Fitting a nanobody to a YCII-related domain-containing protein

How does a binder grip a surface that mixes acidic side chains, oily patches and glycine-rich loops? Covering oily groups is usually favorable, but polar groups pulled out of water need new partners, and at this site on a YCII-related domain-containing protein the two kinds lie close together.

The target sequence is: MKYALLLMGHKQDPSCGAEGGADPEAFFAFDREITEAGIVVSSFALEDPDQGVWVGSDDRGERIVSSGPFAEVQEFVGGTYIIDVADLDEAIEWARRSPGSEPGGHVEIRPVAPY

The starting nanobody sequence is: QVQLQESGGGLVQPGGSLRLSCAASGSYFEYLSVGWYRQPPGKQREWVATINSRGIPTYADSVKGRFAISRDNAKNTVYLQMNDLKPEDTAVYYCNAGYYVYRSWGQGTQVTVSS

In silico complex, binder last:
Amino acid sequence: MKYALLLMGHKQDPSCGAEGGADPEAFFAFDREITEAGIVVSSFALEDPDQGVWVGSDDRGERIVSSGPFAEVQEFVGGTYIIDVADLDEAIEWARRSPGSEPGGHVEIRPVAPY
Amino acid sequence: QVQLQESGGGLVQPGGSLRLSCAASGSYFEYLSVGWYRQPPGKQREWVATINSRGIPTYADSVKGRFAISRDNAKNTVYLQMNDLKPEDTAVYYCNAGYYVYRSWGQGTQVTVSS
């Protein structure tokens, strides 16, 4: 069964000298471990949401394009793993091992639709 | 952890140039995306440019063609060459390193564009 592990980060205020999220070295170790388990279908890291673009519609249904993150959201997707495992319990165990579940972030597990 | 220090800010006349440096300490610099952000007086922080771990730059529309970002992995340093500076480029410039949900910020360097 396929699950998306969404690695969620929280925005930080740079004026406080803040650091957030798990150390990159922990991610290197995790990436090796999960890749060697042979369960990774796809994975990627995302750039900062400030580089993002959103496309929506106005009240008349006309498409509009805006730069930068959606201002009301305090979380961002830092990356994802699409994994193929036996069940949700196995996906939860991988999420528990992930540095993304350490303080400063969390992992959201979403089943992948069979389409 | 990655520690970042900016330098190269200062006072410059409109049309002038500055080169900012972001020196990183710690391991794994070559795996990080490093970006420049700026906070104009009384305004929110905005993204300026990013260079990813493969050396591919991206720019905000407001600086395209005037700013050039580059990295030197041997020196653990990212540069922002700022040309044709305008009064609206006046801000504190921060560098930021990112990897998945990890974020680290520098302390900032002041750039002032004034006659």
């Amino acid at each position: 069964m396929k699950y998306a592990l969404l690695l969620m980060g929280h925005k930080q205020d740079p004026s406080c000298g803040a650091e957030g999220g798990a150390d990159p070295e922990a991610f290197f170790a995790f990436d090796r471990e999960i890749t060697e388990a042979g369960i990774v279908v796809s994975s990627f890291a995302l750039e900062d949401p400030d580089q993002g673009v959103w496309v929506g519609s106005d009240d008349r249904g006309e498409r509009i394009v805006s730069s930068g993150p959606f201002a009301e959201v305090q979380e961002f997707v830092g990356g994802t793993y699409i994994i193929d495992v036996a069940d949700l319990d196995e996906a939860i165990e991988w999420a528990r091992r992930s540095p993304g579940s350490e303080p400063g972030g969390h992992v959201e597990i979403r089943p992948v639709a069979p389409y | 952890q990655v520690q970042l220090q900016e330098s190269g800010g200062g006072l410059v006349q409109p049309g002038g140039s500055l080169r900012l440096s972001c020196a990183a300490s710690g391991s794994y610099f070559e795996y990080l995306s490093v970006g420049w952000y700026r906070q104009p007086p009384g305004k929110q922080r905005e993204w300026v440019a990013t260079i990813n771990s493969r050396g591919i730059p991206t720019y905000a529309d407001s600086v395209k063609g005037r700013f050039a970002i580059s990295r030197d992995n041997a020196k653990n340093t990212v540069y922002l060459q700022m040309n044709d500076l305008k009064p609206e480029d006046t801000a504190v410039y921060y560098c930021n390193a990112g990897y998945y949900v990890y974020r680290s910020w520098g302390q900032g360097t002041q750039v002032t564009v004034s006659s």

Every structure and every effect on binding here comes from computation, with nothing measured at the bench. Residues are numbered sequentially along each chain, without an antibody numbering scheme. Each design makes one or two swaps in the incumbent, the best design so far, and is compared with it. CDR1, CDR2 and CDR3 are the nanobody's binding loops.

What does p.Tyr100Asn do in CDR3, where the binder's tyrosine rests against target Leu7, Phe27, Phe44, Ala45 and Gly79? The design is predicted to bind more weakly, and the incumbent stays. No reliable bound structure emerges, but a small amide is probably a poor match for this oily patch when nothing makes up for the lost packing.

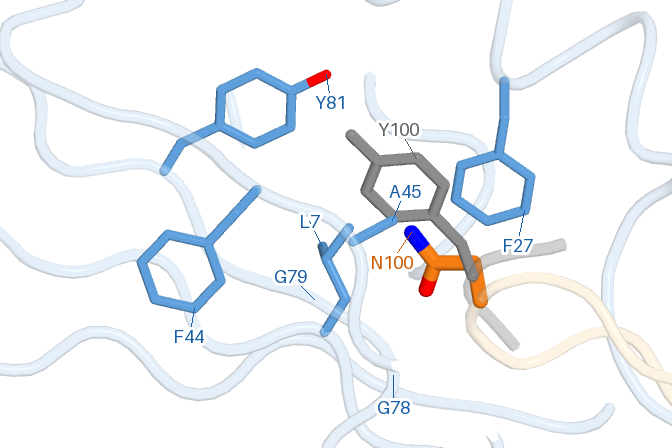
The p.Tyr100Asn swap, with the old side chain in gray, the new one in orange, and target residues including Leu7, Phe27 and Phe44 in blue. In every panel, a dashed line is a polar contact in that particular model; the description keeps to bonds found in a majority of the models.

Next door, binder Val101 touches target Leu7, Met8, Gly9 and Phe27. Does the extra carbon of p.Val101Ile matter? Predicted binding is essentially unchanged, so valine remains. Isoleucine keeps those contacts and also reaches target Phe76 and Gly100, which suggests that more oily contact alone buys little here.

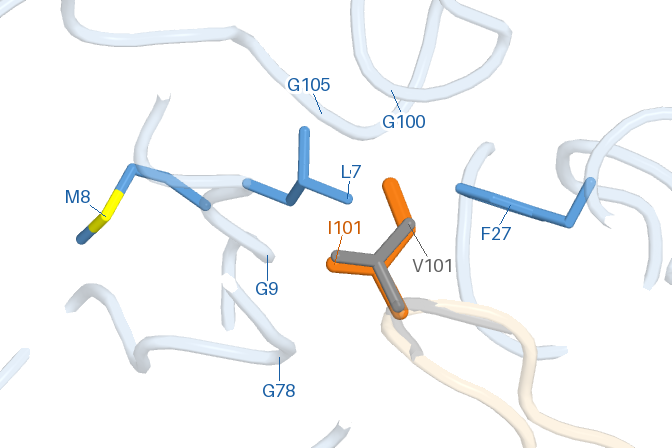
The p.Val101Ile swap beside target Leu7, Met8, Gly9 and Phe27.

What about p.Leu32Thr in CDR1 together with p.Tyr99Arg in CDR3? The leucine meets target Pro24, while the tyrosine covers Pro24, Phe27 and Phe28. The result is a large predicted loss, and neither swap is kept. The binder cannot be placed with confidence. A charge on this nonpolar helical face may be costly, although the effects of the two swaps cannot be separated.

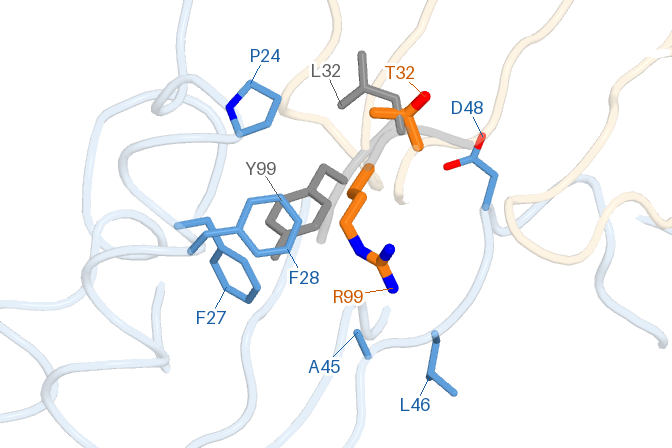
The p.Leu32Thr and p.Tyr99Arg swaps with target Pro24, Phe27, Phe28 and Asp48.

How does p.Tyr99Asp fare alone, replacing the same ring on target Pro24, Phe27 and Phe28? It comes out far behind in the prediction and is dropped. There is no dependable model of the complex, but aspartate would plausibly lose the ring's packing while bringing a negative charge toward an acidic target.

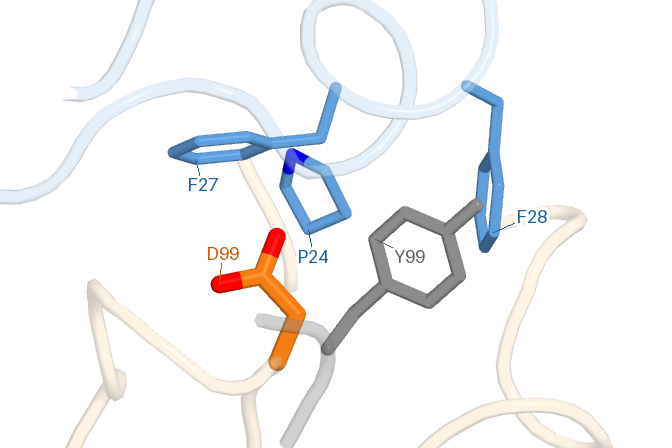
The p.Tyr99Asp swap facing target Pro24, Phe27 and Phe28.

In CDR3, binder Tyr102 hydrogen-bonds to target Glu19 and lies along Ala22, Asp23 and Pro24. What follows from p.Tyr102Trp? The prediction is about level, and the incumbent stands. Tryptophan preserves these interactions and adds packing with target Glu19 and Gly21, while binder Gln1 loses a backbone hydrogen bond to target Asp23. The changes may simply cancel.

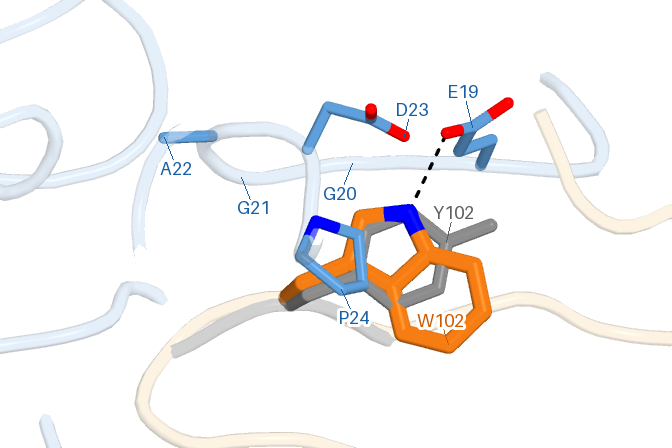
The p.Tyr102Trp swap along the target stretch from Glu19 to Pro24.

What happens with p.Tyr28Asp, given that this CDR1 tyrosine hydrogen-bonds to target Asp23 and leans on Pro24, Glu25 and Phe28? The design is predicted to bind much more weakly and is set aside. Its bound arrangement is uncertain. A likely reason for the loss is that an acid near target Asp23 and Glu25 brings repulsion where the ring supplies packing.

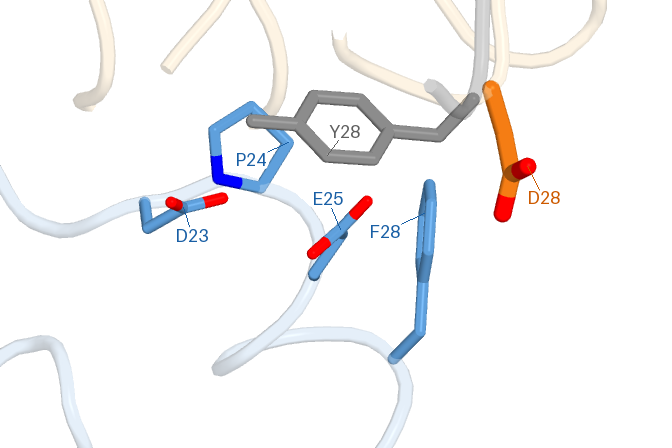
The p.Tyr28Asp swap near target Asp23, Pro24, Glu25 and Phe28.

Can an uncharged, oily side chain stand in for the binder's ring on target Pro24, Phe27 and Phe28, as in p.Tyr99Val? This is a predicted loss, so tyrosine stays. No trustworthy structure shows the new contacts, but valine may be too short to cover the patch.

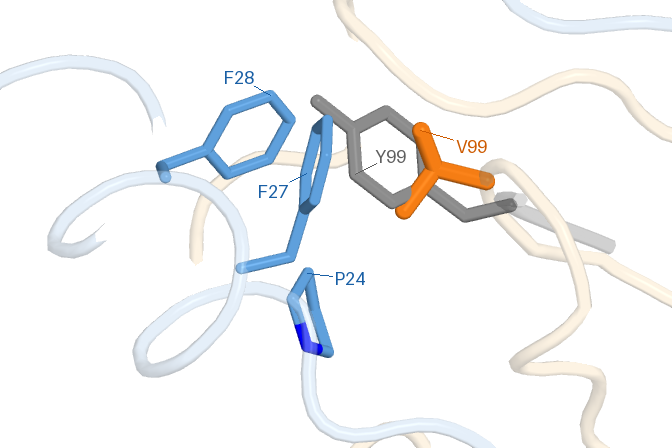
The p.Tyr99Val swap with target Pro24, Phe27 and Phe28.

Binder Tyr31 in CDR1 sits against target Phe28. What is the effect of removing its hydroxyl with p.Tyr31Phe? Predicted binding hardly moves, and the swap is not carried forward. Phenylalanine still meets Phe28, so the ring appears sufficient for this contact.

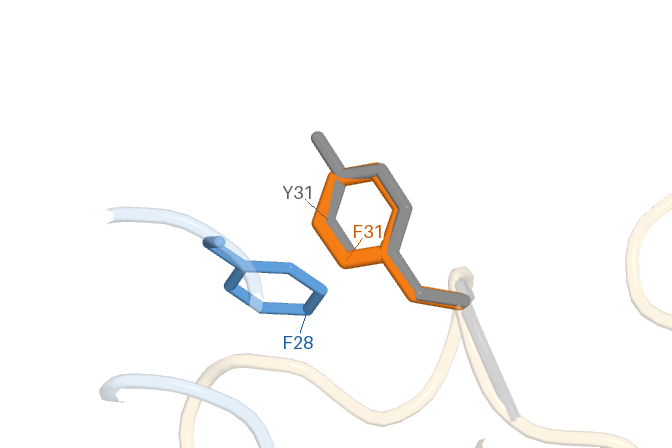
The p.Tyr31Phe swap next to target Phe28.

What if p.Val101Asn puts an amide where the binder's valine touches target Leu7, Met8, Gly9 and Phe27? The design is predicted to bind more tightly and becomes the incumbent. Asparagine stays against Leu7 and Met8 and hydrogen-bonds to the target backbone at Met8 and Gly100. It probably succeeds by pairing with backbone groups that valine cannot satisfy. Nearby contacts shift too: binder Gln1 gains a hydrogen bond to the backbone of target Gly21, while binder Arg103 loses its backbone bond to target Gly20.

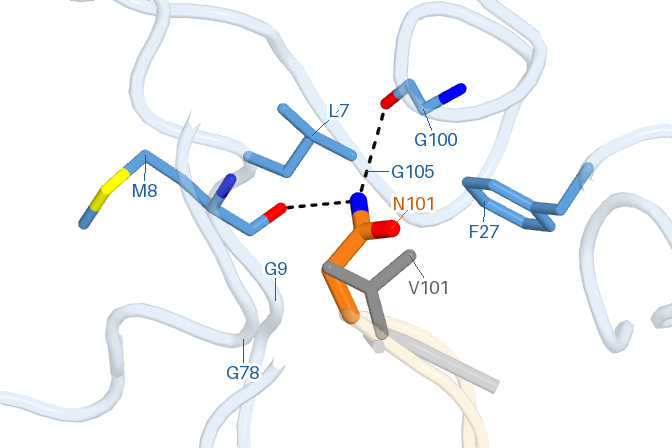
The p.Val101Asn swap among target Leu7, Met8, Gly9, Phe27 and Gly100.

Binder Arg103 in CDR3 forms a salt bridge with target Asp48 and rests on Phe76. How does the charge reversal p.Arg103Glu turn out? It brings a large predicted loss and is discarded. The complex cannot be modelled confidently, but repulsion between the new acid and target Glu47 and Asp48 is a reasonable explanation.

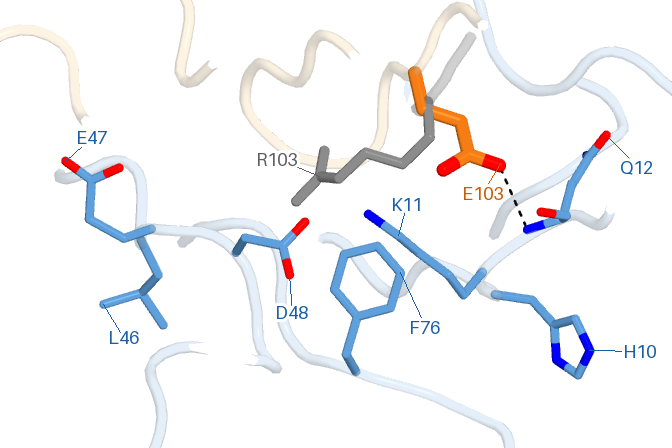
The p.Arg103Glu swap with target Lys11, Glu47, Asp48 and Phe76.

Does p.Tyr102Trp behave differently in the present incumbent? Binder Tyr102 now touches target Gly21, Phe27, Pro99, Gly100, Gly104 and Gly105, and hydrogen-bonds to the target backbone at Pro99, Gly100 and Glu102. The prediction is again roughly even, and tyrosine is retained. Tryptophan lies against target Gly21, Ala22 and Phe27 without those hydrogen bonds. The contacts do not explain why this costs so little.

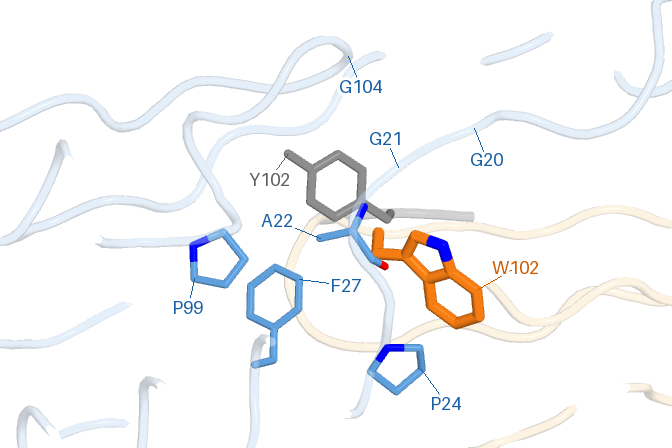
The p.Tyr102Trp swap beside target Gly21, Ala22, Phe27 and Pro99.

What comes of redistributing bulk in CDR3 with p.Gly98Leu and p.Tyr100Ala? The glycine has no consistent partner on the target, while the tyrosine contacts target Leu7, Phe27, Ala45 and Gly79. The pair comes out ahead in the prediction, and both swaps enter the incumbent. Leucine reaches target Asp48 and Phe76, and alanine keeps only Phe27. Binder Ser33 moves its hydrogen bond from target Glu47 to Asp48, and framework Trp47 picks up target Pro69. The new packing may outweigh the lost ring, or the smaller residue may let the loop settle, but neither swap can be credited alone.

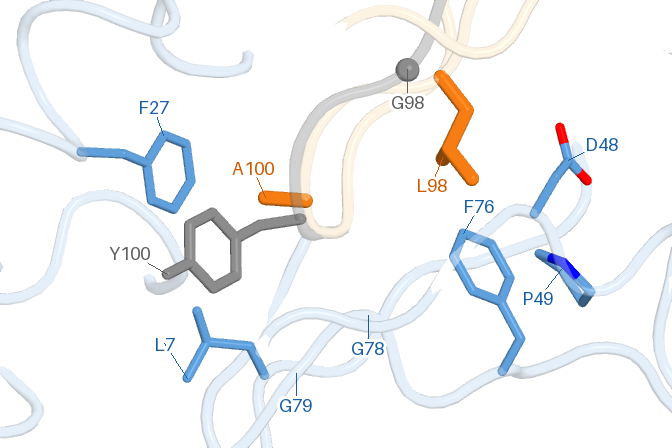
The p.Gly98Leu and p.Tyr100Ala swaps with target Leu7, Phe27, Asp48 and Phe76.

In CDR1, Tyr28 lies on target Pro24, Glu25 and Phe28, and Ser33 hydrogen-bonds to target Asp48. Where do p.Tyr28Thr and p.Ser33Asn lead? The design comes out behind in the prediction, leaving the incumbent in place. Threonine retains Pro24 and Glu25 but misses Phe28, and asparagine bonds to target Glu47 instead. Reduced coverage of the helix may contribute, as may the packing that binder Trp47 and Thr50 lose.

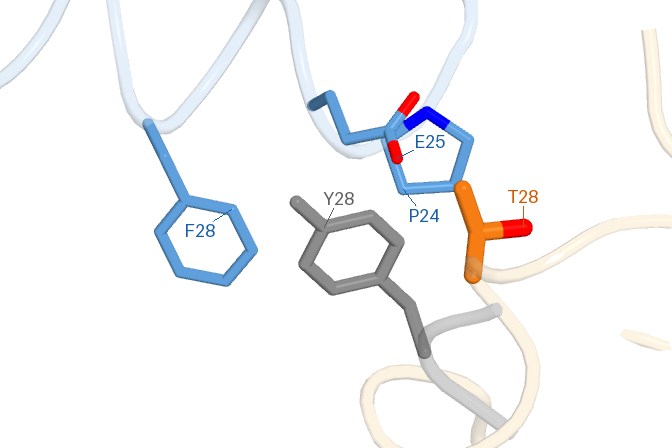
The p.Tyr28Thr swap facing target Pro24, Glu25 and Phe28.

And if p.Ser33Asn is paired with p.Thr50His in CDR2? The serine bonds to target Asp48, while the threonine nestles against target Asp48, Asp50 and Gln51 and hydrogen-bonds to Asp50. This design is predicted to bind more weakly and is not kept. Asparagine again bonds to target Glu47, and histidine to Asp48 and Gln51, but binder Asn52, Ser53 and Ile56 lose hydrogen bonds to the target. Together the swaps seem to unsettle the polar network around CDR2.

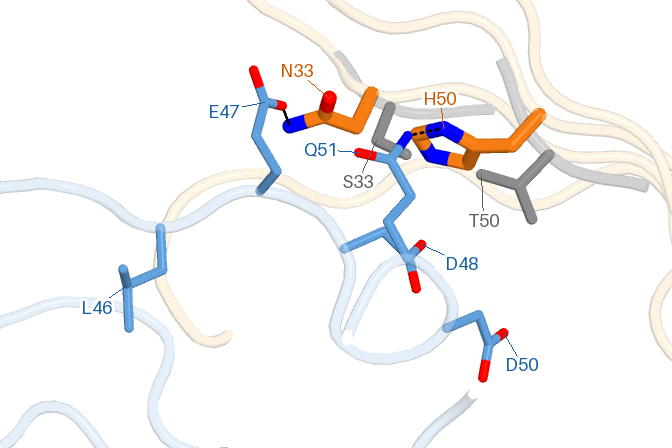
The p.Ser33Asn and p.Thr50His swaps near target Glu47, Asp48, Asp50 and Gln51.

How do p.Ala100Thr and p.Ser104Glu affect CDR3, where the alanine touches target Phe27 and the serine makes no lasting contact? There is no clear predicted change, and the incumbent holds. Threonine adds target Leu7, while glutamate only grazes target Ala18 and Gly20. The new acid may be tolerated because it lies at the rim of the interface.

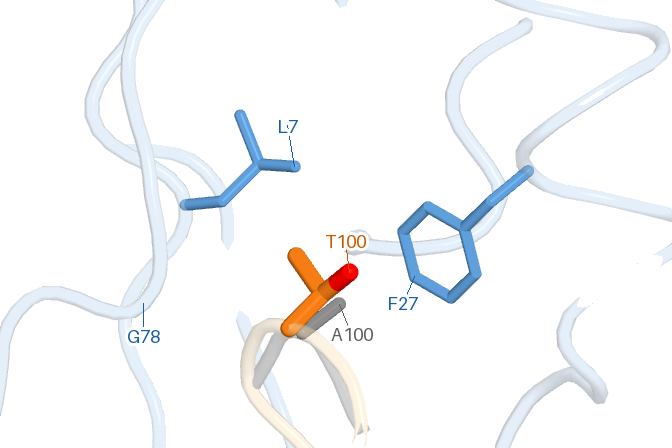
The p.Ala100Thr swap beside target Leu7, Phe27 and Gly78.

Binder Tyr99 now rests on target Pro24 and Phe27. What does the larger ring of p.Tyr99Trp bring? The answer is a predicted loss, so tyrosine remains. Tryptophan keeps both contacts and adds a hydrogen bond to the backbone of target Ala22, but binder Ser33 and Thr50 lose their hold on target Asp48. The added bulk may shift the binder away from that loop.

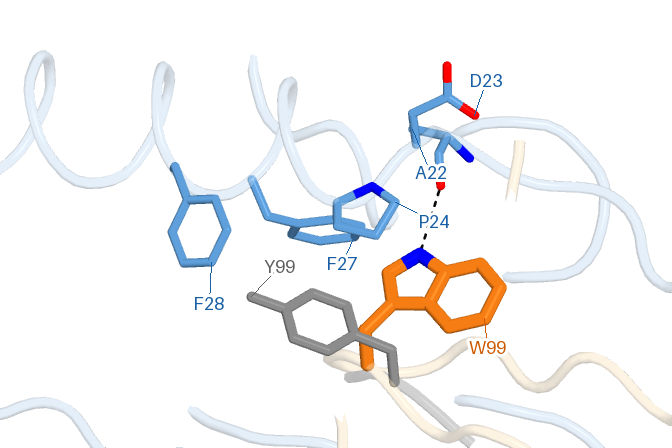
The p.Tyr99Trp swap with target Ala22, Pro24, Phe27 and Phe28.

What is the effect of p.Arg103Asn, now that the binder's arginine forms salt bridges with target Asp48 and Asp50? It is a predicted gain, and this design takes over as the incumbent. Asparagine hydrogen-bonds to the backbone of target His10 and lies against Lys11. Framework Tyr37 gains a hydrogen bond to that lysine, and binder Ser33 switches its bond back to target Glu47. A short, neutral amide may suit the neighborhood of Lys11 better than arginine does. The earlier predicted loss with glutamate therefore probably owes more to the added acid than to the missing salt bridge.

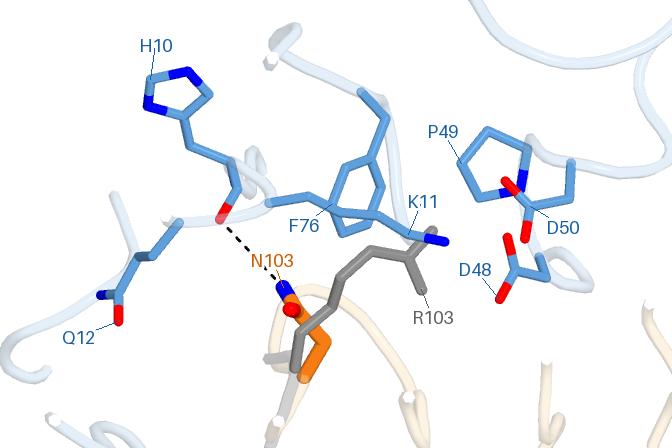
The p.Arg103Asn swap among target His10, Lys11, Asp48 and Asp50.

Binder Asn101 touches target Leu7 and Met8 and bonds to the backbone of Met8 and Gly100. How does a nonpolar side chain of similar shape compare, in p.Asn101Leu? The design comes out far behind in the prediction, and asparagine stays. Leucine contacts target Leu7, Met8, Phe27 and Gly100, but its side chain cannot hydrogen-bond, and binder Tyr37 loses its bond to target Lys11. This supports the inference that pairing with the target backbone matters more here than oily contact.

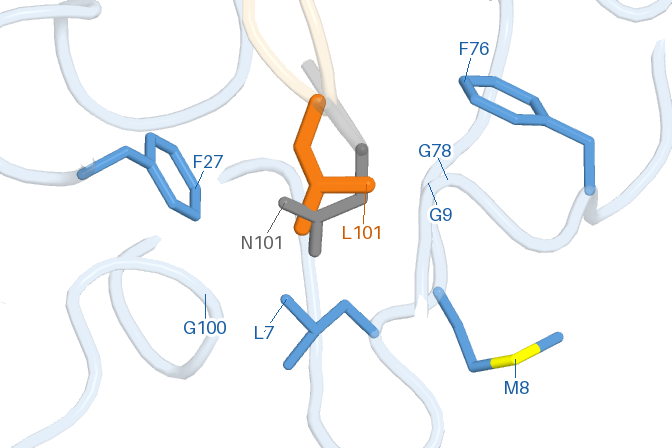
The p.Asn101Leu swap with target Leu7, Met8, Phe27 and Gly100.

What does p.Thr50Trp do in CDR2, where threonine fits against target Asp48, Asp50 and Gln51 and hydrogen-bonds to the latter two? The design is predicted to bind far more weakly and is dropped. Tryptophan touches Asp48 and Gln51 without those bonds, and binder Asn52 loses its grip on Gln51. As with histidine here, a ring probably crowds a closely fitted polar surface.

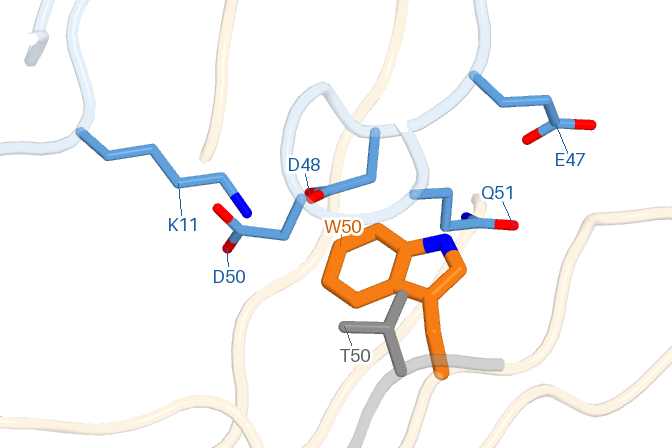
The p.Thr50Trp swap beside target Glu47, Asp48, Asp50 and Gln51.

The best design overall carries p.Gly98Leu, p.Tyr100Ala, p.Val101Asn and p.Arg103Asn, all in CDR3. It is predicted to bind far more tightly than the starting nanobody, with moderate confidence in its modelled interface.

Its sequence is: QVQLQESGGGLVQPGGSLRLSCAASGSYFEYLSVGWYRQPPGKQREWVATINSRGIPTYADSVKGRFAISRDNAKNTVYLQMNDLKPEDTAVYYCNALYANYNSWGQGTQVTVSS

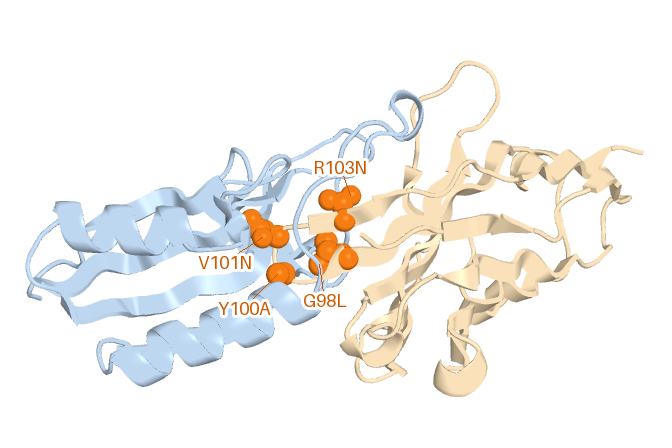
The whole final complex, with the target in pale blue, the binder in pale orange, and the side chains that differ from the start as orange spheres.

What, then, does this target want from a binder? The predictions favor small, neutral amides at binder positions 101 and 103, where they can pair with the target backbone. They favor leucine at 98, reaching target Asp48 and Phe76, in combination with a small residue at 100. On the target's helical face of Pro24, Phe27 and Phe28, they favor keeping the binder's tyrosines at 28 and 99. Either tyrosine or phenylalanine serves at binder position 31, and either tyrosine or tryptophan at 102. Against the target loop from Glu47 to Gln51, they favor the binder's compact Ser33 and Thr50, with the surrounding CDR2 hydrogen bonds intact.

The predictions argue against acids at binder positions 28, 99 and 103, bulky rings at 50, and a purely oily side chain at 101. Across this site, they reward side chains that fit their own partners without disturbing the contacts of their neighbors.